User: The target is UPF0235 protein GX581_07540 from Syntrophomonadaceae: MTGHGLNLNEAAGGIRLEVKVQPRSAKNMVNGVQEGRLKLKITSPPVEGEANKMLVDYLSRLLALPKKNISIIKGDTSSHKLLEISGITREDLLSKLGLQ

The starting minibinder is: MSKPEKTYLVFLKMIDKVLKDVDPEDREDLKEELKQIAYEWVEESDAQGDDVDMTEGSELYKYWTKWMKKYVKKELKKRKKKRLNQ

A model of the two together, with the target as the first chain:
Amino acid sequence: MTGHGLNLNEAAGGIRLEVKVQPRSAKNMVNGVQEGRLKLKITSPPVEGEANKMLVDYLSRLLALPKKNISIIKGDTSSHKLLEISGITREDLLSKLGLQ
Amino acid sequence: MSKPEKTYLVFLKMIDKVLKDVDPEDREDLKEELKQIAYEWVEESDAQGDDVDMTEGSELYKYWTKWMKKYVKKELKKRKKKRLNQ
Repeated sequence: MTGHGLNLNEAAGGIRLEVKVQPRSAKNMVNGVQEGRLKLKITSPPVEGEANKMLVDYLSRLLALPKKNISIIKGDTSSHKLLEISGITREDLLSKLGLQ
Repeated sequence: MSKPEKTYLVFLKMIDKVLKDVDPEDREDLKEELKQIAYEWVEESDAQGDDVDMTEGSELYKYWTKWMKKYVKKELKKRKKKRLNQ
């Protein structure tokens, strides 16, 4: 079943996906998919750089990957980010995100 | 009292605890800085409709206590460095 709606692109350095980050949340969580982008709620203080730090930490734990395998390629200062994730298959990524 | 107001009051107690042993010359403006950070977070999390658990011992309380301690330590280090350079 391919109804998850998340756009994934394979590149030489890993799987690329767009995320929409909602910072300053009470919990870290996957909050669905919208317009091909993964929506994430991230617990962070309203201080520069804290949302990115927690985003990488959360995904590292959720996907069981080292933090170095998760890179923000574009959107360091934007709620819309392009990530590159290495060391995981497409199928395992979707499963761990709860998207099957 | 509303849920966000209750949460903010917990932050005020936390801030006082974190700043307890900070020298008076730094304490008041660090307190105001931390209050502004807490206020912004409470307003945004409330606007999101989050179910905030800021009881002592909760994961969120532990996270914030740890974060504030680190923030204060970093700020005090910067201030000490500036004073030594004068």

Where do they meet?

Model: The structures and binding effects here are all computed, not measured. The binder's second and third helices and the loop between them meet two mostly loop stretches of the target, Gln22 to Ala26 and Lys41 to Val47, plus helical Glu50 and Met54. The starting design is the first baseline.

User: Assume Glu40Val and Leu60Pro are introduced. Is binding predicted to drop?

Model: Yes, it's predicted to drop sharply, so the baseline stays. Binder Glu40 rests against target Pro46, while Leu60 grazes target Ala26 and Thr43. The mutant has no reliable modelled placement. Proline may disrupt the third helix, but either mutation could be responsible.

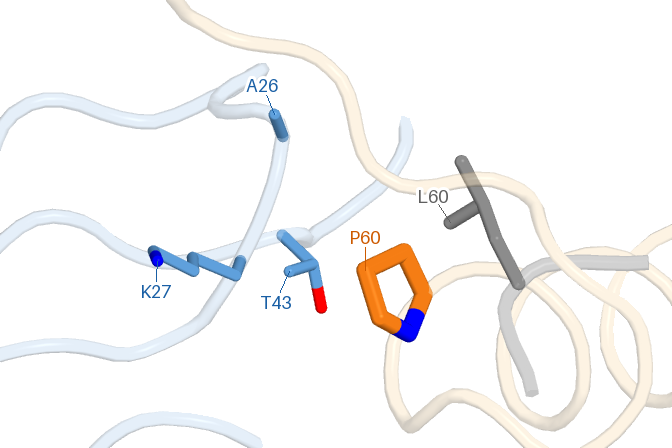
Leu60Pro near target Ala26, Lys27 and Thr43, with the old side chain gray, the new one orange and target residues blue. Dashes in these pictures mark polar contacts in a single prediction; the description keeps to bonds found in a majority of the models.

User: Does the Gln48Thr mutant hold onto the target as well as before?

Model: No, it's predicted to hold on less well and is set aside. Binder Gln48 hydrogen-bonds to target Ser25, Lys41 and the Pro23 backbone. The mutant's placement is uncertain, but threonine is probably too short to span these partners.

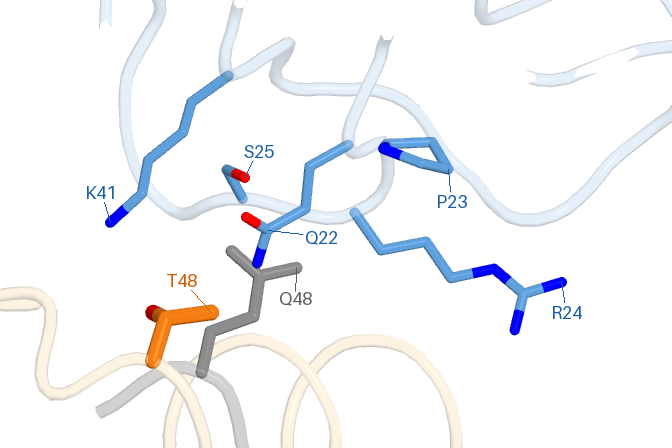
Gln48Thr beside target Pro23, Ser25 and Lys41.

User: What are Glu44Ala and Asp50Leu likely to do to binding?

Model: They're predicted to diminish it greatly, so neither is kept. Binder Glu44 lies against target Arg24. Asp50, in the binder's loop, forms a salt bridge with target Lys41 and a hydrogen bond to the target's Ala26 backbone. Leucine's side chain can make neither, a plausible cause, though the mutant's contacts are unresolved.

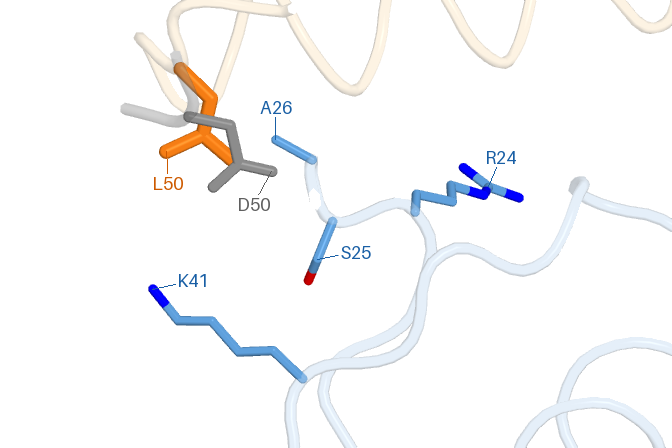
Asp50Leu beside target Ala26 and Lys41.

User: Predict the outcome of Trp41His and Lys81Leu on complex formation.

Model: It's predicted to be strongly disfavoured, and the baseline stands. Binder Trp41 touches target Arg24, Ala26 and Pro46 and hydrogen-bonds to the target's Ser44 backbone, whereas binder Lys81 has no lasting contact. No dependable arrangement emerges, perhaps because histidine's smaller ring cannot bridge both target loops.

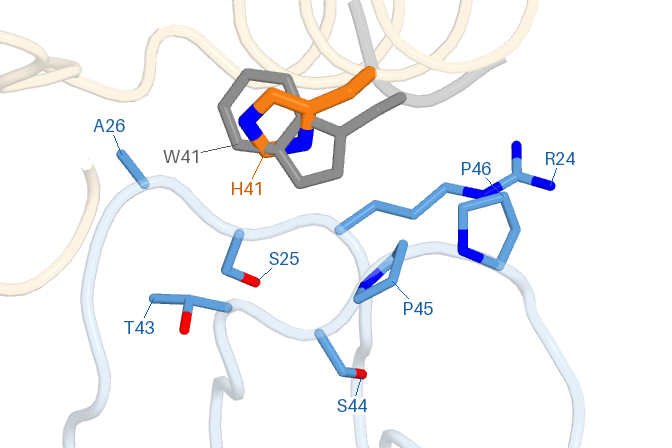
Trp41His among target Arg24, Ala26, Ser44 and Pro46.

User: State how Gln36Arg and Asp46Phe alter the interaction.

Model: The predicted interaction is enhanced, and this mutant becomes the baseline. Both positions lie in the binder's second helix, and neither touches the target consistently before or after. The contacts don't explain the gain or show which mutation matters.

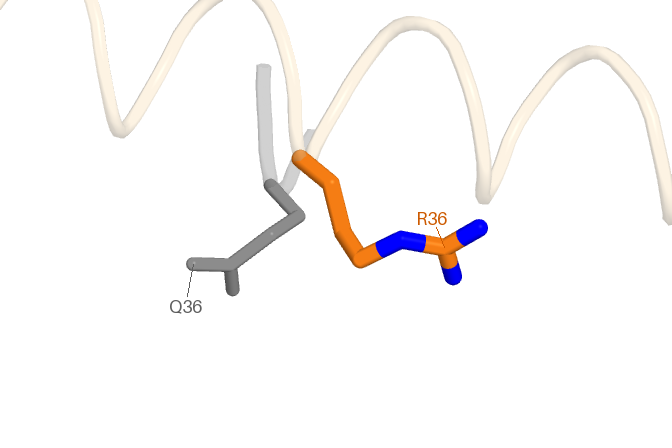
Gln36Arg, with no target residue close enough to draw.

User: Assume Asp50Ile and Trp67Tyr are introduced. Is binding predicted to drop?

Model: Yes, a steep drop is predicted, so both are discarded. Isoleucine cannot keep the salt bridge to target Lys41. Trp67, in the binder's third helix, covers target Pro45 and Val47 and hydrogen-bonds to target Glu50, a fit tyrosine may not reproduce. The new contacts are uncertain.

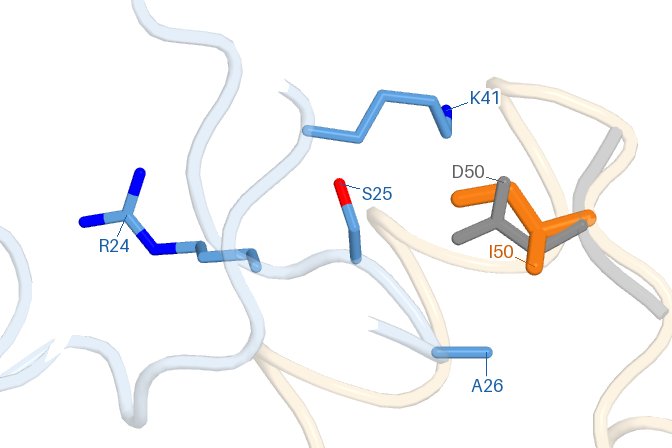
Asp50Ile, overlaid on the earlier design's pose, near target Ala26 and Lys41.

User: Does the Gln48Glu mutant hold on as well as the baseline?

Model: No, its predicted hold is weaker, so glutamine stays. Glutamate still touches target Gln22 but loses the hydrogen bonds to target Ser25, Lys41 and the Pro23 and Arg24 backbones. New contacts, including a salt bridge from binder Glu44 to target Arg24, apparently don't compensate. Glutamate matches glutamine's length, so the amide's ability to donate hydrogen bonds probably matters.

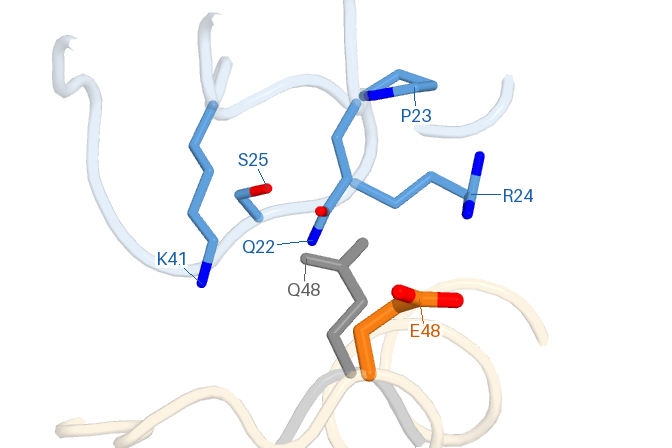
Gln48Glu beside target Gln22, Pro23, Arg24, Ser25 and Lys41.

User: What are Glu40Tyr and Trp67Met likely to do to binding?

Model: They're expected to diminish it severely, leaving the baseline unchanged. The mutant cannot be placed with confidence. Methionine lacks tryptophan's broad ring for target Pro45 and its hydrogen-bond donor for target Glu50, while tyrosine might crowd target Pro46.

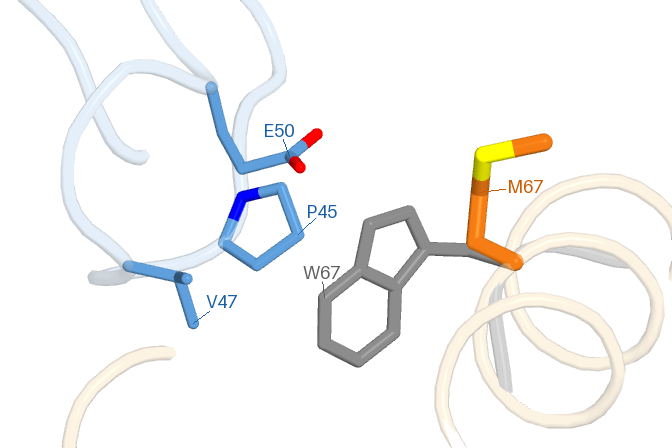
Trp67Met, overlaid on the earlier design's pose, near target Pro45, Val47 and Glu50.

User: Predict the outcome of Glu44Ser and Tyr63Phe on complex formation.

Model: It's predicted to be favoured, and both join the baseline. Binder Ser44 keeps the contact with target Arg24 and adds a hydrogen bond to it. Phe63, in the third helix, loses target Thr43 but retains Pro45 and Met54, nonpolar partners that suit a ring without a hydroxyl. Binder Trp41 also shifts its hydrogen bond from the backbone of target Ser44 to that of Thr43. Either mutation could supply the gain.

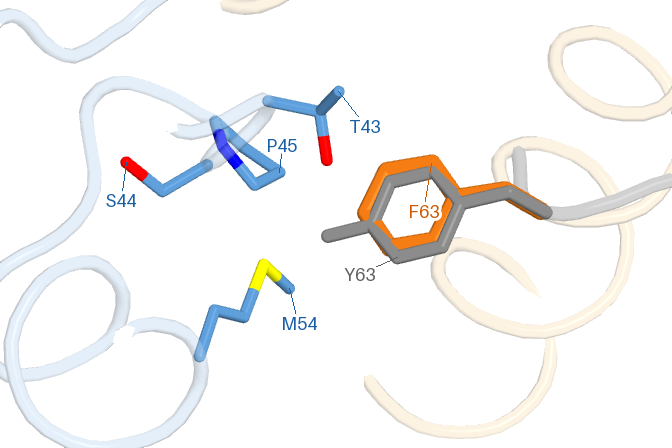
Tyr63Phe beside target Thr43, Pro45 and Met54.

User: State how Ser45Asp alters the interaction.

Model: The predicted interaction is greatly diminished, so the mutation is dropped. Binder Ser45, in the second helix, only brushes target Arg24 and Ala26. The mutant's position is unclear, but a larger, charged side chain may fit poorly against that loop, despite the nearby arginine.

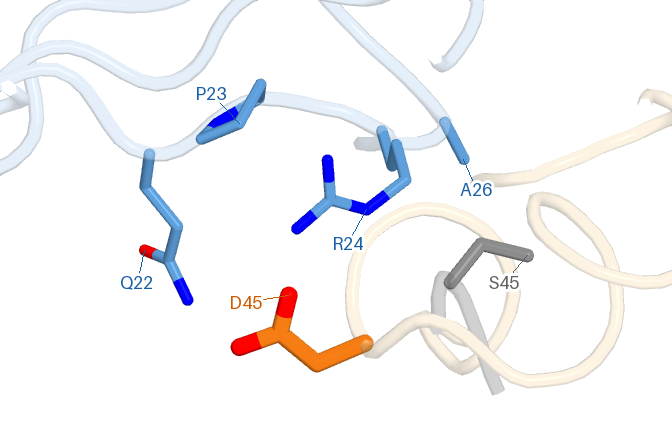
Ser45Asp, overlaid on the earlier design's pose, near target Arg24 and Ala26.

User: Assume Lys17Glu is introduced. Is binding predicted to drop?

Model: No, it's predicted to stay about level, and the baseline keeps lysine. This position in the binder's first helix makes no persistent target contact with either charge, which probably explains the tolerance.

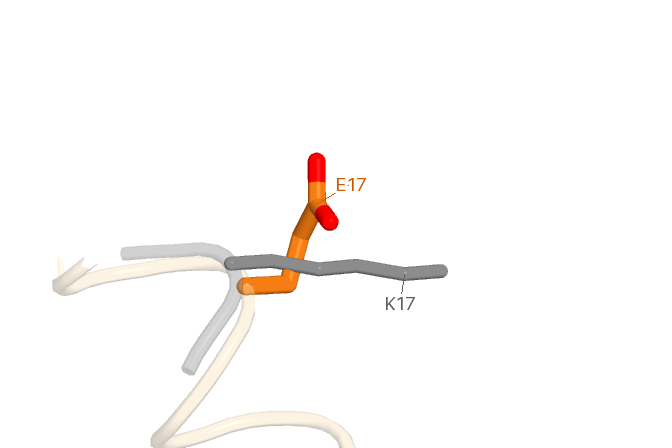
Lys17Glu, with no target residue near enough to show.

User: Does a mutant with Ile37Phe and Trp67His hold on as well as before?

Model: No, it's predicted to hold on far less well and isn't adopted. Binder Ile37, in the second helix, touches target Pro46 and Val47, but phenylalanine keeps only Pro46. Binder His67 still meets target Pro45 and Glu50, yet loses Val47 and the hydrogen bond to Glu50. Binder Glu40 and Trp41 also leave target Pro46, and target Arg24 trades its hydrogen bond with binder Ser44 for a salt bridge with Glu40. Poorer coverage of the nonpolar patch is a likely cause.

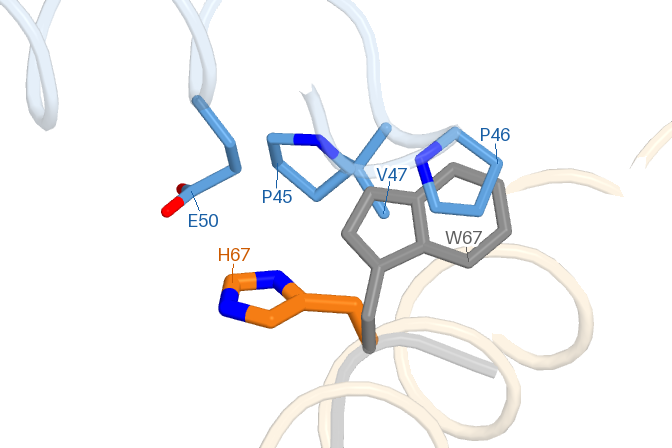
Trp67His, with the old binder overlaid on the new pose, near target Pro45, Val47 and Glu50.

User: What are Ile37Val and Asp50Trp likely to do to binding?

Model: They're predicted to weaken it greatly, so neither carries forward. With no trustworthy placement, the reasons are inferred: valine offers less surface to target Pro46 and Val47, and tryptophan puts uncharged bulk where aspartate pairs with target Lys41.

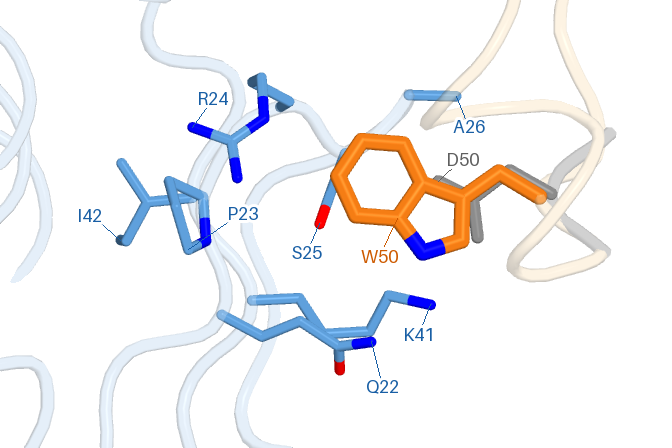
Asp50Trp, overlaid on the earlier design's pose, near target Ala26 and Lys41.

User: Predict the outcome of Met68Leu on complex formation.

Model: It's predicted to be essentially unaffected, so methionine stays. Although next to binder Trp67, neither side chain steadily engages the target, and both are hydrophobic and suit a helix.

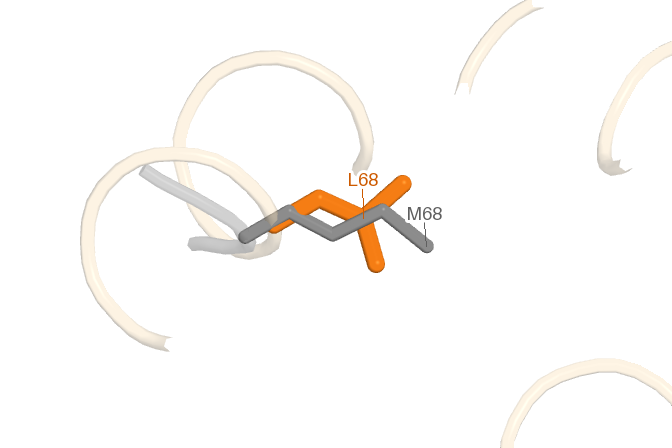
Met68Leu, with no target residue within drawing range.

User: State how Ile37Phe and Asp50His alter the interaction.

Model: The predicted interaction is much weaker, and the baseline holds. The mutant's contacts are uncertain, but histidine lacks the negative charge that complements target Lys41, and phenylalanine may fit poorly against target Pro46 and Val47.

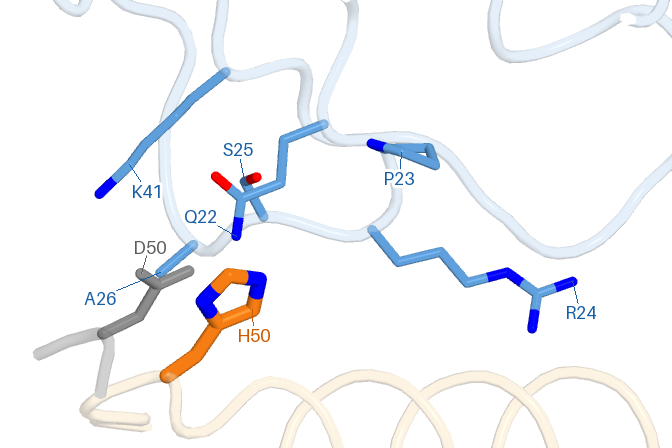
Asp50His beside target Ser25, Ala26 and Lys41.

User: Assume Ser45Ala is introduced. Is binding predicted to drop?

Model: No, it's predicted to rise, making this the new baseline. Serine lightly touches target Arg24 and Ala26, and alanine grazes only Arg24, so added contacts don't explain the gain. Alanine may stabilise the helix and sit more easily in a spot that seems to disfavour aspartate's size or charge.

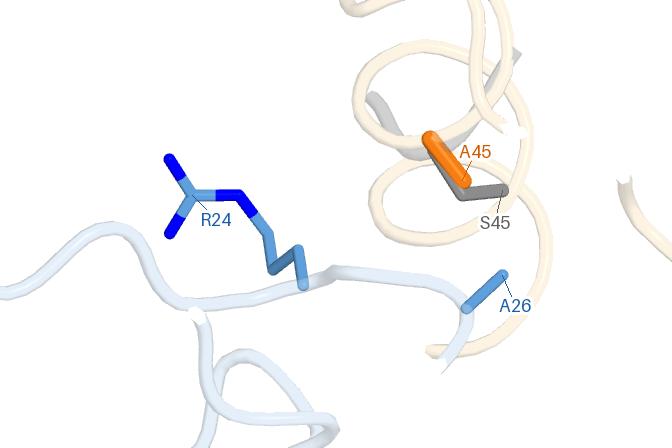
Ser45Ala beside target Arg24 and Ala26.

User: Which design is best overall?

Model: The one carrying Gln36Arg, Glu44Ser, Ser45Ala, Asp46Phe and Tyr63Phe, which has a confidently modelled interface and is predicted to bind far better than the start.

Its sequence is: MSKPEKTYLVFLKMIDKVLKDVDPEDREDLKEELKRIAYEWVESAFAQGDDVDMTEGSELYKFWTKWMKKYVKKELKKRKKKRLNQ

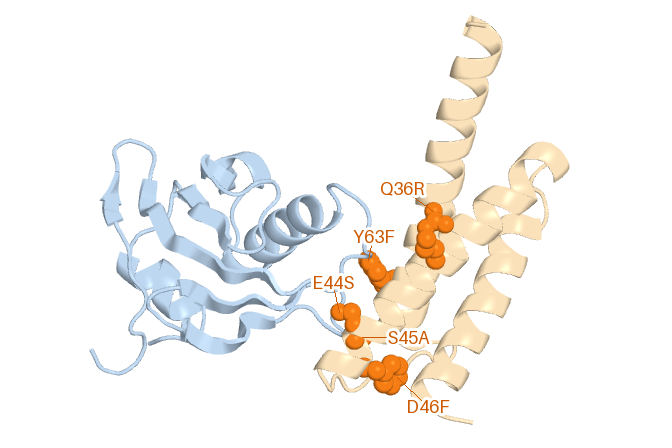
The whole final complex, with the target pale blue, the binder pale orange and side chains that differ from the start as orange spheres.

User: What does this target want from a binder?

Model: The predictions favour nonpolar cover for target Pro45, Pro46, Val47 and Met54, supplied by binder Ile37 and the rings of Trp41, Phe63, Trp64 and Trp67. Tryptophan seems well suited to positions 41 and 67, where it also donates hydrogen bonds. For target Gln22 to Ala26 and Lys41, they favour specific polar partners: an amide at binder Gln48 and a carboxylate at Asp50.

They also favour small, uncharged alanine at binder position 45. Binder Ser44 with Phe63, and Arg36 with Phe46, are supported only as pairs.

They argue against aspartate at binder position 45 and threonine or glutamate at 48. Replacing binder Ile37, Glu40 or Asp50, shrinking Trp41 or Trp67, or putting proline in the third helix also looks unfavourable, though that evidence comes entirely from double mutants.